Researcher: How does a binder grip a helical surface where a small hydrophobic patch lies among charged side chains? That is the problem at this site on an NAD(P)H dehydrogenase from Bacillota.

The target sequence is: MNNQILFINSSQHLNGNTVQMGMRLLKKYDYKTLSLINYKVGFLGQSDNNDELDKIFTEIKNCKVLIIGTPVYWHYMSGALKTFIDRSSESSLENHFKGKHLYFFLQGSAPTELSKESILYTMRKFTTQTEMIWEGAATNERELHLLKVKFEKNNRI

The starting minibinder, 87 residues long, is: SNESWLRAFKRMVNEMYEKVKGIPDSEPGKQKSVIRKVLKKHRKDFVEMLKQVGVDTDDASDKEIDDHIEDQVEELLELVHLENANQ

The two are predicted to dock like this:
Amino acid sequence: MNNQILFINSSQHLNGNTVQMGMRLLKKYDYKTLSLINYKVGFLGQSDNNDELDKIFTEIKNCKVLIIGTPVYWHYMSGALKTFIDRSSESSLENHFKGKHLYFFLQGSAPTELSKESILYTMRKFTTQTEMIWEGAATNERELHLLKVKFEKNNRI
Amino acid sequence: SNESWLRAFKRMVNEMYEKVKGIPDSEPGKQKSVIRKVLKKHRKDFVEMLKQVGVDTDDASDKEIDDHIEDQVEELLELVHLENANQ
């Protein structure tokens, strides 16, 4: 079954290591890429009439499987991803995430264990509070390969 | 449950990495030989992984399984090179 797969790239680079990891994870599948840097999303409390968060939610509404990849910037997830998460908690909103299957990965040059734990803590809490289904995460290439195998088990073609 | 096959595959990948450690990327043939040996040593677990990800193994010939092993050798070789570049 085609589960309408959305890959959210939270890197500043449209074709960098984060995107390359997403391509390896999803090699056998048709999927759509959404790069956060292509969208004008203001900080919580700073959005205006030109804000494009609703375009992102439209894409999320149409998928069943969500993959989020982040570089490690300053020991944490990218600011683009954190802003997206912050803006997703605004009180006015239908829950665009409910029931979606989330796969997560982070990448960076030797991220510390504390950085990995901090990022994963936030992503797991985000997953729980938005009623998504946490399928797993990868913090390096070896773990990405294991996540890929799990992804292929869960999404047999 | 569904996790036992994944744990077995994870152990296989970890064994491969430990045994390939110390072989430089300038010797990919030696790296492949080690990877292939680990996959063949754990053929039953590898076939179970294939089954779990949707490959039809019930009627597969030994040659068909060996072809899957070679595909996995190439993927694991790429993994080894990526991990070495990230150290």

Modeller: The target's Leu146 and Val149 form the patch, with His145, Arg142, Lys148 and Lys153 nearby. Binder helices 1, 3 and 4 face it. Every structure and outcome we discuss is computed, not measured.

Researcher: The first trial is Y17M, in binder helix 1, where Tyr17 rests against the target's Arg142. Is predicted binding better, worse or the same?

Modeller: Far better, so this becomes the current lead. Met17 also lies against Arg142, while binder Lys51 loses a backbone hydrogen bond to target Arg156. A flexible side chain may fit the arginine more easily, but the contacts alone don't explain the gain.

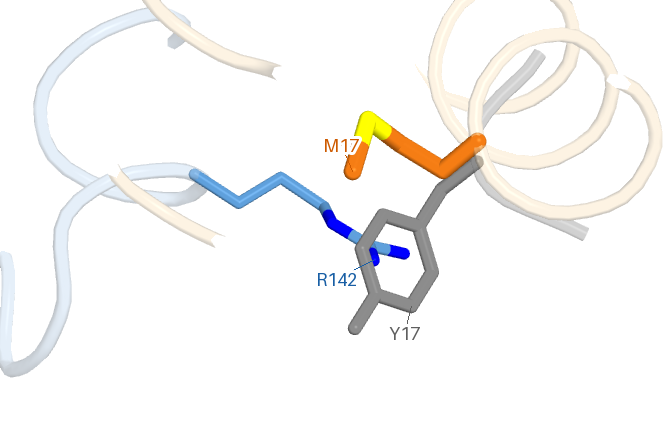
Y17M beside target Arg142, with the old side chain gray, the new one orange and target residues blue. These views use one predicted model apiece and draw its polar contacts as dashes; the text counts only contacts that most of the models share.

Researcher: In helix 3, Val53 contacts the target's Val149, Glu152 and Lys153; in helix 4, Leu82 contacts its Arg24 and Glu141. Does V53E/L82M favour or disfavour binding?

Modeller: It strongly disfavours predicted binding, and no reliable pose emerges. Placing a carboxylate beside Val149 and Glu152 could be costly, though either mutation may be responsible.

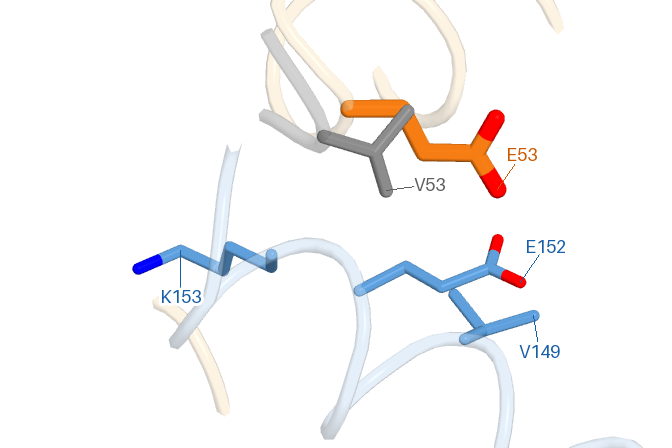
V53E with target Val149, Glu152 and Lys153.

Researcher: Binder Lys10 lies against target Leu146, and Gly54, in a binder loop, grazes target Arg156. Is K10L/G54W an upgrade or a downgrade?

Modeller: A large predicted downgrade, with the binder's placement uncertain. The loop may need glycine's flexibility or small size, but I can't separate that from losing the lysine.

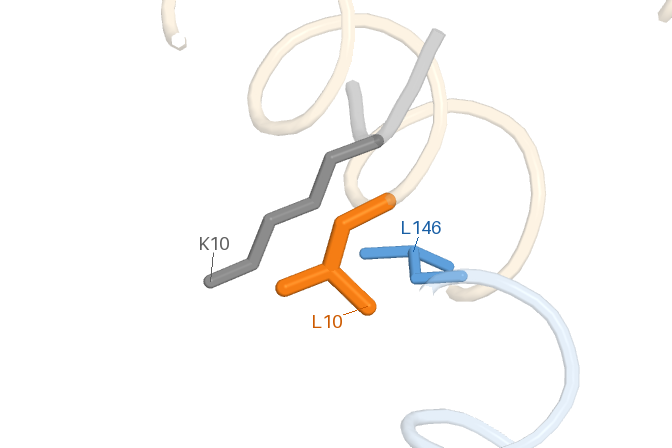
K10L beside target Leu146.

Researcher: M49L/K51R changes helix 3, where Met49 meets target Val149 and Lys51 just reaches target Arg156. Would you tag it better, worse or tie?

Modeller: A predicted tie, so neither mutation is kept. Leu49 still meets Val149, and Arg51 remains marginal at Arg156. Both substitutions conserve the chemistry, which probably explains why little changes.

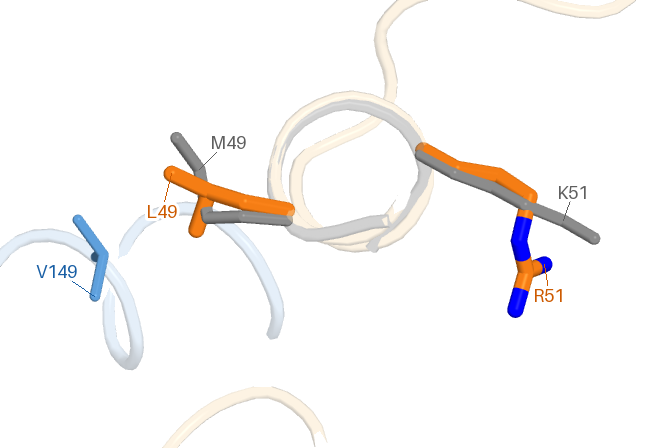
M49L/K51R with target Val149.

Researcher: In the current lead's helix 4, Glu78 brushes target Arg24, while Glu83 lies against target Arg142 and forms a salt bridge with it. Is binding preserved with E78K/E83D?

Modeller: No, it is predicted to fall sharply, with no dependable pose. The shorter aspartate may struggle to reach Arg142, and Lys78 may repel Arg24; their shares are unknown.

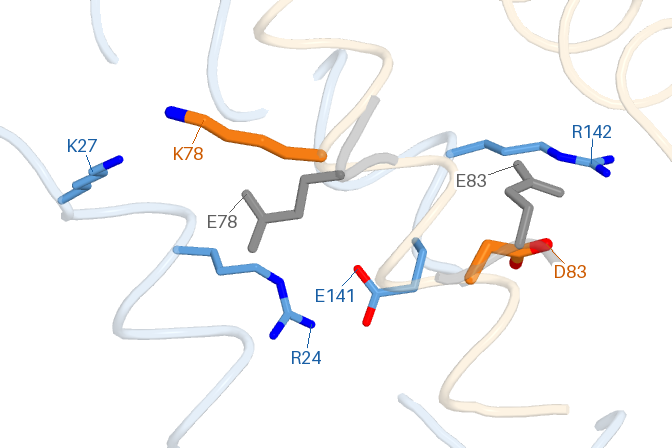
E78K/E83D with target Arg24, Lys27, Glu141 and Arg142.

Researcher: Leu79, also in helix 4, nestles against the target's Glu141, Arg142 and His145. Is L79F better, worse or the same as the current lead?

Modeller: Far worse in the prediction, which yields no convincing complex. This lone mutation keeps the position hydrophobic, so I infer that the larger, rigid ring fits poorly.

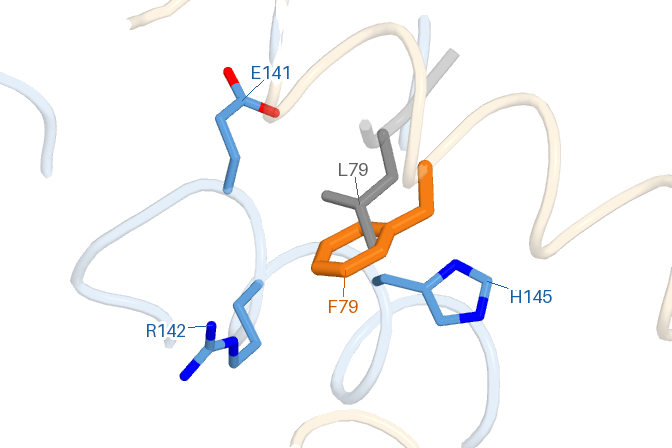
L79F with target Glu141, Arg142 and His145.

Researcher: M17Q/V53W replaces the methionine on target Arg142 and the valine on target Val149, Glu152 and Lys153. Does that favour or disfavour binding?

Modeller: It heavily disfavours modelled binding. Gln17 hydrogen-bonds to Arg142 and Trp53 meets target Leu146 and Val149, but the binder shifts. Its Trp5 leaves Val149 and Lys153 for Leu146, and its Phe9 loses Val149 and gains Arg142. Tryptophan's bulk may force the move, although Gln17 could contribute.

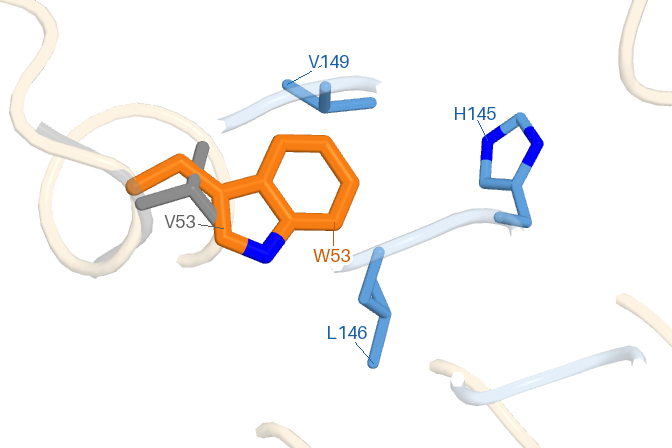
V53W with target His145, Leu146 and Val149, the old binder laid onto the new pose.

Researcher: E83R changes only the binder glutamate paired with target Arg142. Upgrade or downgrade?

Modeller: A steep computed downgrade, without a trustworthy pose. The likely cause is that a salt bridge gives way to two positive charges facing each other.

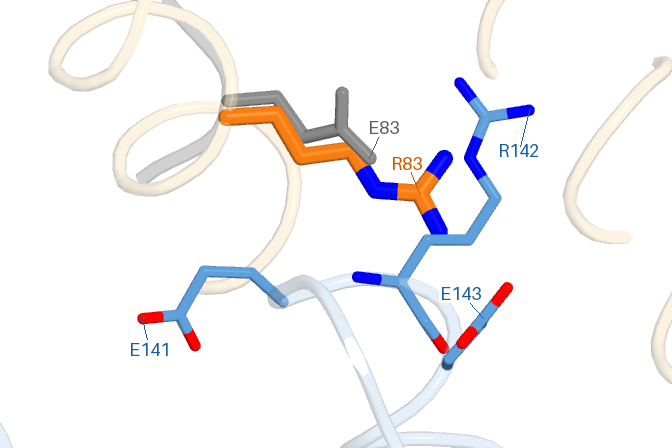
E83R laid onto the earlier design's pose, with target Glu141, Arg142 and Glu143.

Researcher: Binder Glu75 forms a salt bridge with target Lys148, one helical turn from Leu79 and its contacts with target Glu141, Arg142 and His145. Is E75A/L79Y better, worse or a tie?

Modeller: Worse by a wide predicted margin, and the pose is unresolved. Alanine cannot make the salt bridge, and tyrosine may crowd the site as phenylalanine seems to. Either could suffice.

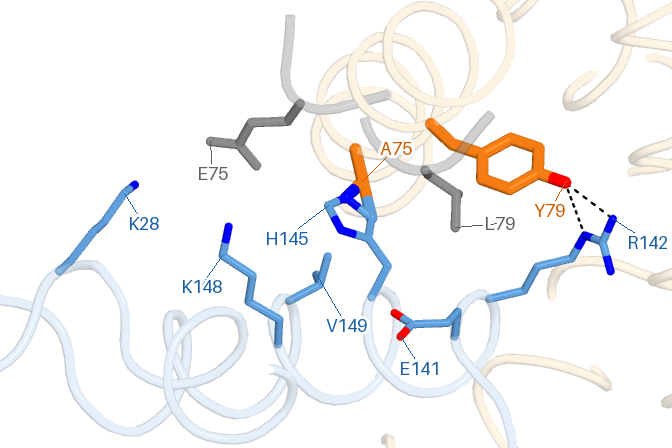
E75A/L79Y with target Lys28, Glu141, Arg142, His145, Lys148 and Val149.

Researcher: K10Q/L79Y replaces that same leucine along with the lysine resting on target Leu146. Is binding preserved?

Modeller: No, expected binding is greatly reduced, again with no reliable placement. Gln10 may contribute, but an aromatic ring at binder position 79 is the recurring suspect.

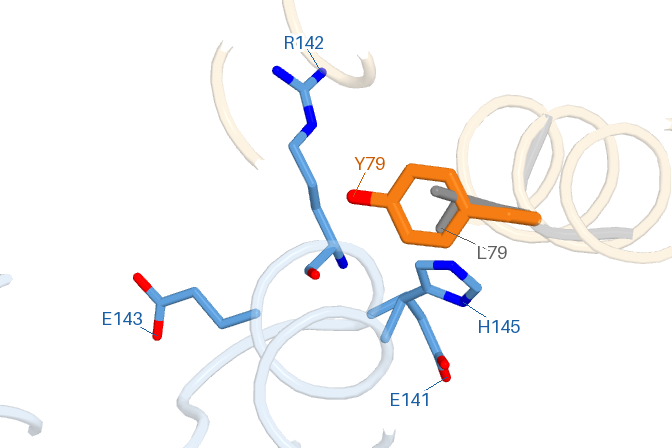
L79Y laid onto the earlier design's pose, with target Glu141, Arg142, Glu143 and His145.

Researcher: Binder Gln52 hydrogen-bonds to target Lys153 and has a backbone hydrogen bond with target Arg156, which Gly54 skims. Does Q52D/G54D favour or disfavour binding?

Modeller: It is predicted to disfavour it strongly, leaving no credible pose despite the positive charges nearby. Aspartate may be too short to replace glutamine, or the loop may resist losing glycine.

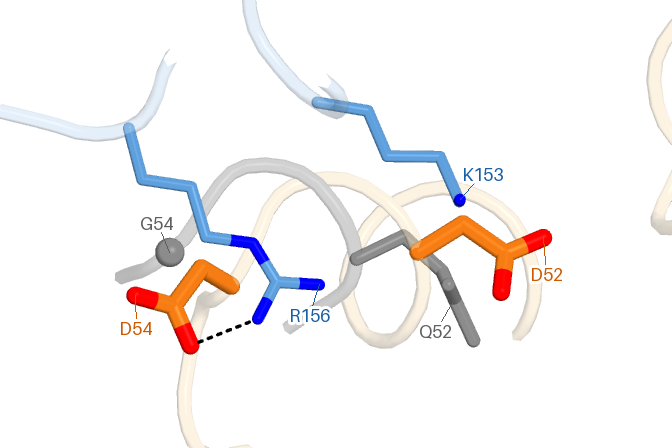
Q52D/G54D with target Lys153 and Arg156.

Researcher: In helix 1, Trp5 covers the target's Val149 and Lys153, and Leu6 touches its Lys150. Is W5M/L6F an upgrade or a downgrade?

Modeller: A major downgrade in modelled binding. The pose shifts, Met5 finds no stable contact, and Phe6 meets target Leu146. Binder Phe9 and Met49 both leave Val149, and Lys10 leaves Leu146, although new contacts form elsewhere. Losing the broad indole, adding bulk next door, or both may upset the packing.

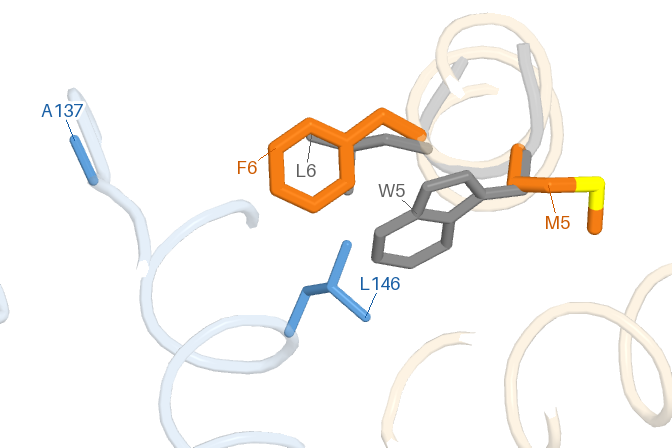
W5M/L6F with target Ala137 and Leu146, the old binder laid onto the new pose.

Researcher: Binder Phe9 sits against the target's His145, Leu146 and Val149, while Lys51 hardly reaches its Arg156. How would you tag F9Y/K51R: better, worse or tie?

Modeller: Better, by a large predicted margin, and both mutations join Y17M in the current lead. Tyr9 keeps the ring's contacts and hydrogen-bonds to His145. That histidine loses its hydrogen bond to binder Gln72 but gains contact with Glu75. Arg51 stays peripheral, so the hydroxyl is the likelier cause, though it isn't tested alone.

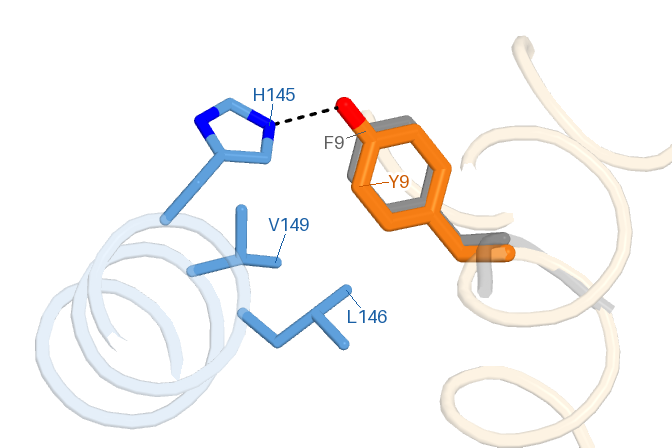
F9Y with target His145, Leu146 and Val149.

Researcher: Y9I replaces that tyrosine, with its ring contacts and hydrogen bond to target His145. Is binding preserved?

Modeller: No, predicted binding is reduced. Ile9 only grazes target Leu146, and binder Leu79 loses contact with target Arg142. A short, branched side chain apparently cannot span the patch.

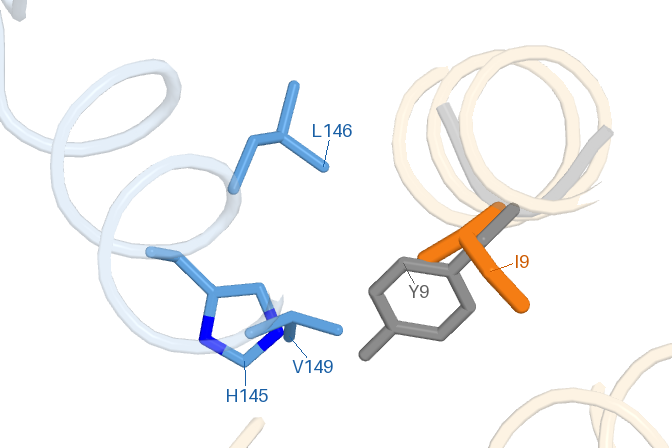
Y9I with target His145, Leu146 and Val149.

Researcher: E3D/Y9S changes the same tyrosine and binder Glu3, which lightly touches target Lys150. Better, worse or the same?

Modeller: Far worse, as computed. Asp3 has no steady partner and Ser9 scarcely reaches target Leu146. Binder Gln52 also loses its hydrogen bond to target Lys153, and Glu75 its contact with target His145. Removing the ring probably matters, though Asp3 may add to the damage.

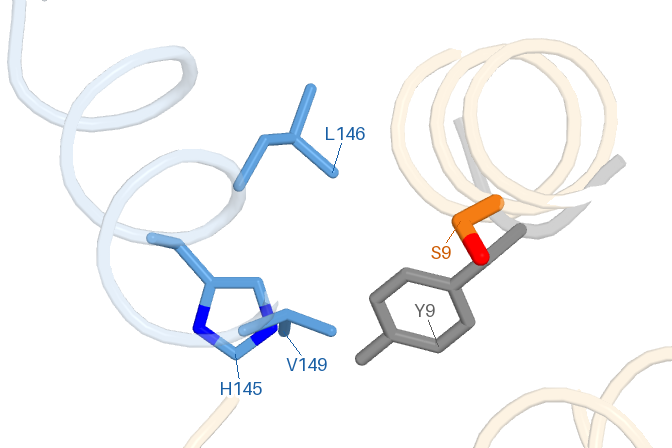
Y9S with target His145, Leu146 and Val149.

Researcher: The current lead's Glu83 still forms its salt bridge with target Arg142. Does E83K favour or disfavour binding?

Modeller: It strongly disfavours predicted binding, and no pose can be trusted. Lysine behaves like arginine here, supporting the inference that a positive charge is unwelcome opposite Arg142.

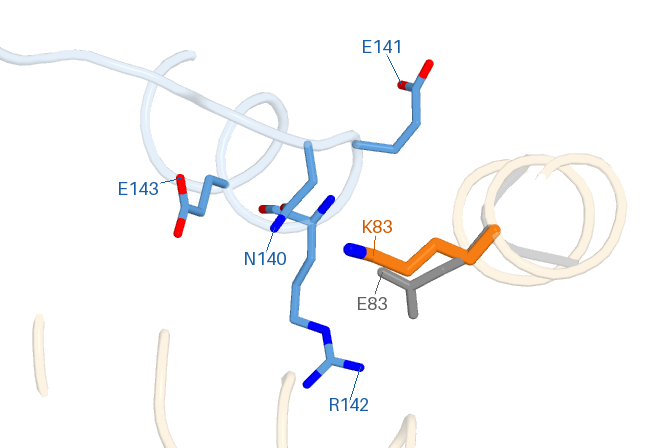
E83K laid onto the earlier design's pose, with target Asn140, Glu141, Arg142 and Glu143.

Researcher: Binder Val53 contacts the target's Val149, Glu152 and Lys153, whereas Asp59, in a binder loop, has no consistent target contact. Is V53L/D59K an upgrade or a downgrade?

Modeller: Neither; it is a predicted sideways move, and the current lead stands. Leu53 keeps valine's partners. Binder Glu3 gains a salt bridge to target Lys150 and Leu6 reaches target Val149, while Glu75 loses contact with target His145. A slightly larger aliphatic side chain seems to fit.

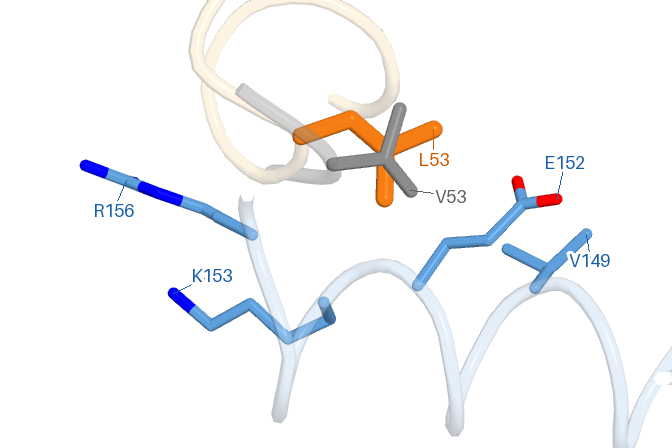
V53L with target Val149, Glu152, Lys153 and Arg156.

Researcher: Which design is best overall?

Modeller: The one carrying F9Y/Y17M/K51R, which is predicted to bind far better than the start and has a confidently modelled interface.

Its sequence is: SNESWLRAYKRMVNEMMEKVKGIPDSEPGKQKSVIRKVLKKHRKDFVEMLRQVGVDTDDASDKEIDDHIEDQVEELLELVHLENANQ

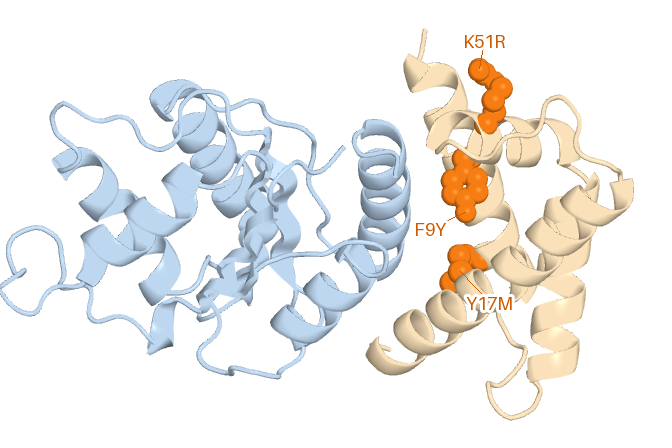
The whole final complex, with the target pale blue, the binder pale orange and the side chains that differ from the start as orange spheres.

Researcher: What does this target want from a binder?

Modeller: The predictions favour well-fitted hydrophobic packing bordered by polar partners. In helix 1, that means tyrosine at position 9, covering the patch and hydrogen-bonding to target His145, and methionine rather than tyrosine at 17, against target Arg142. Around target Val149, they favour keeping binder Trp5 and moderate nonpolar side chains: methionine or leucine at 49, valine or leucine at 53. In helix 4, they favour leucine at 79 and glutamate at 83, opposite Arg142. Binder Gln52 and Glu75 supply partners for target Lys153 and Lys148, though neither is tested alone.

The clearest things to avoid in the binder are a positive charge at 83, an aromatic ring at 79 and loss of the ring at 9. Glutamate or tryptophan at 53 and replacement of Gly54 also look unfavourable, but that evidence comes only from paired mutations.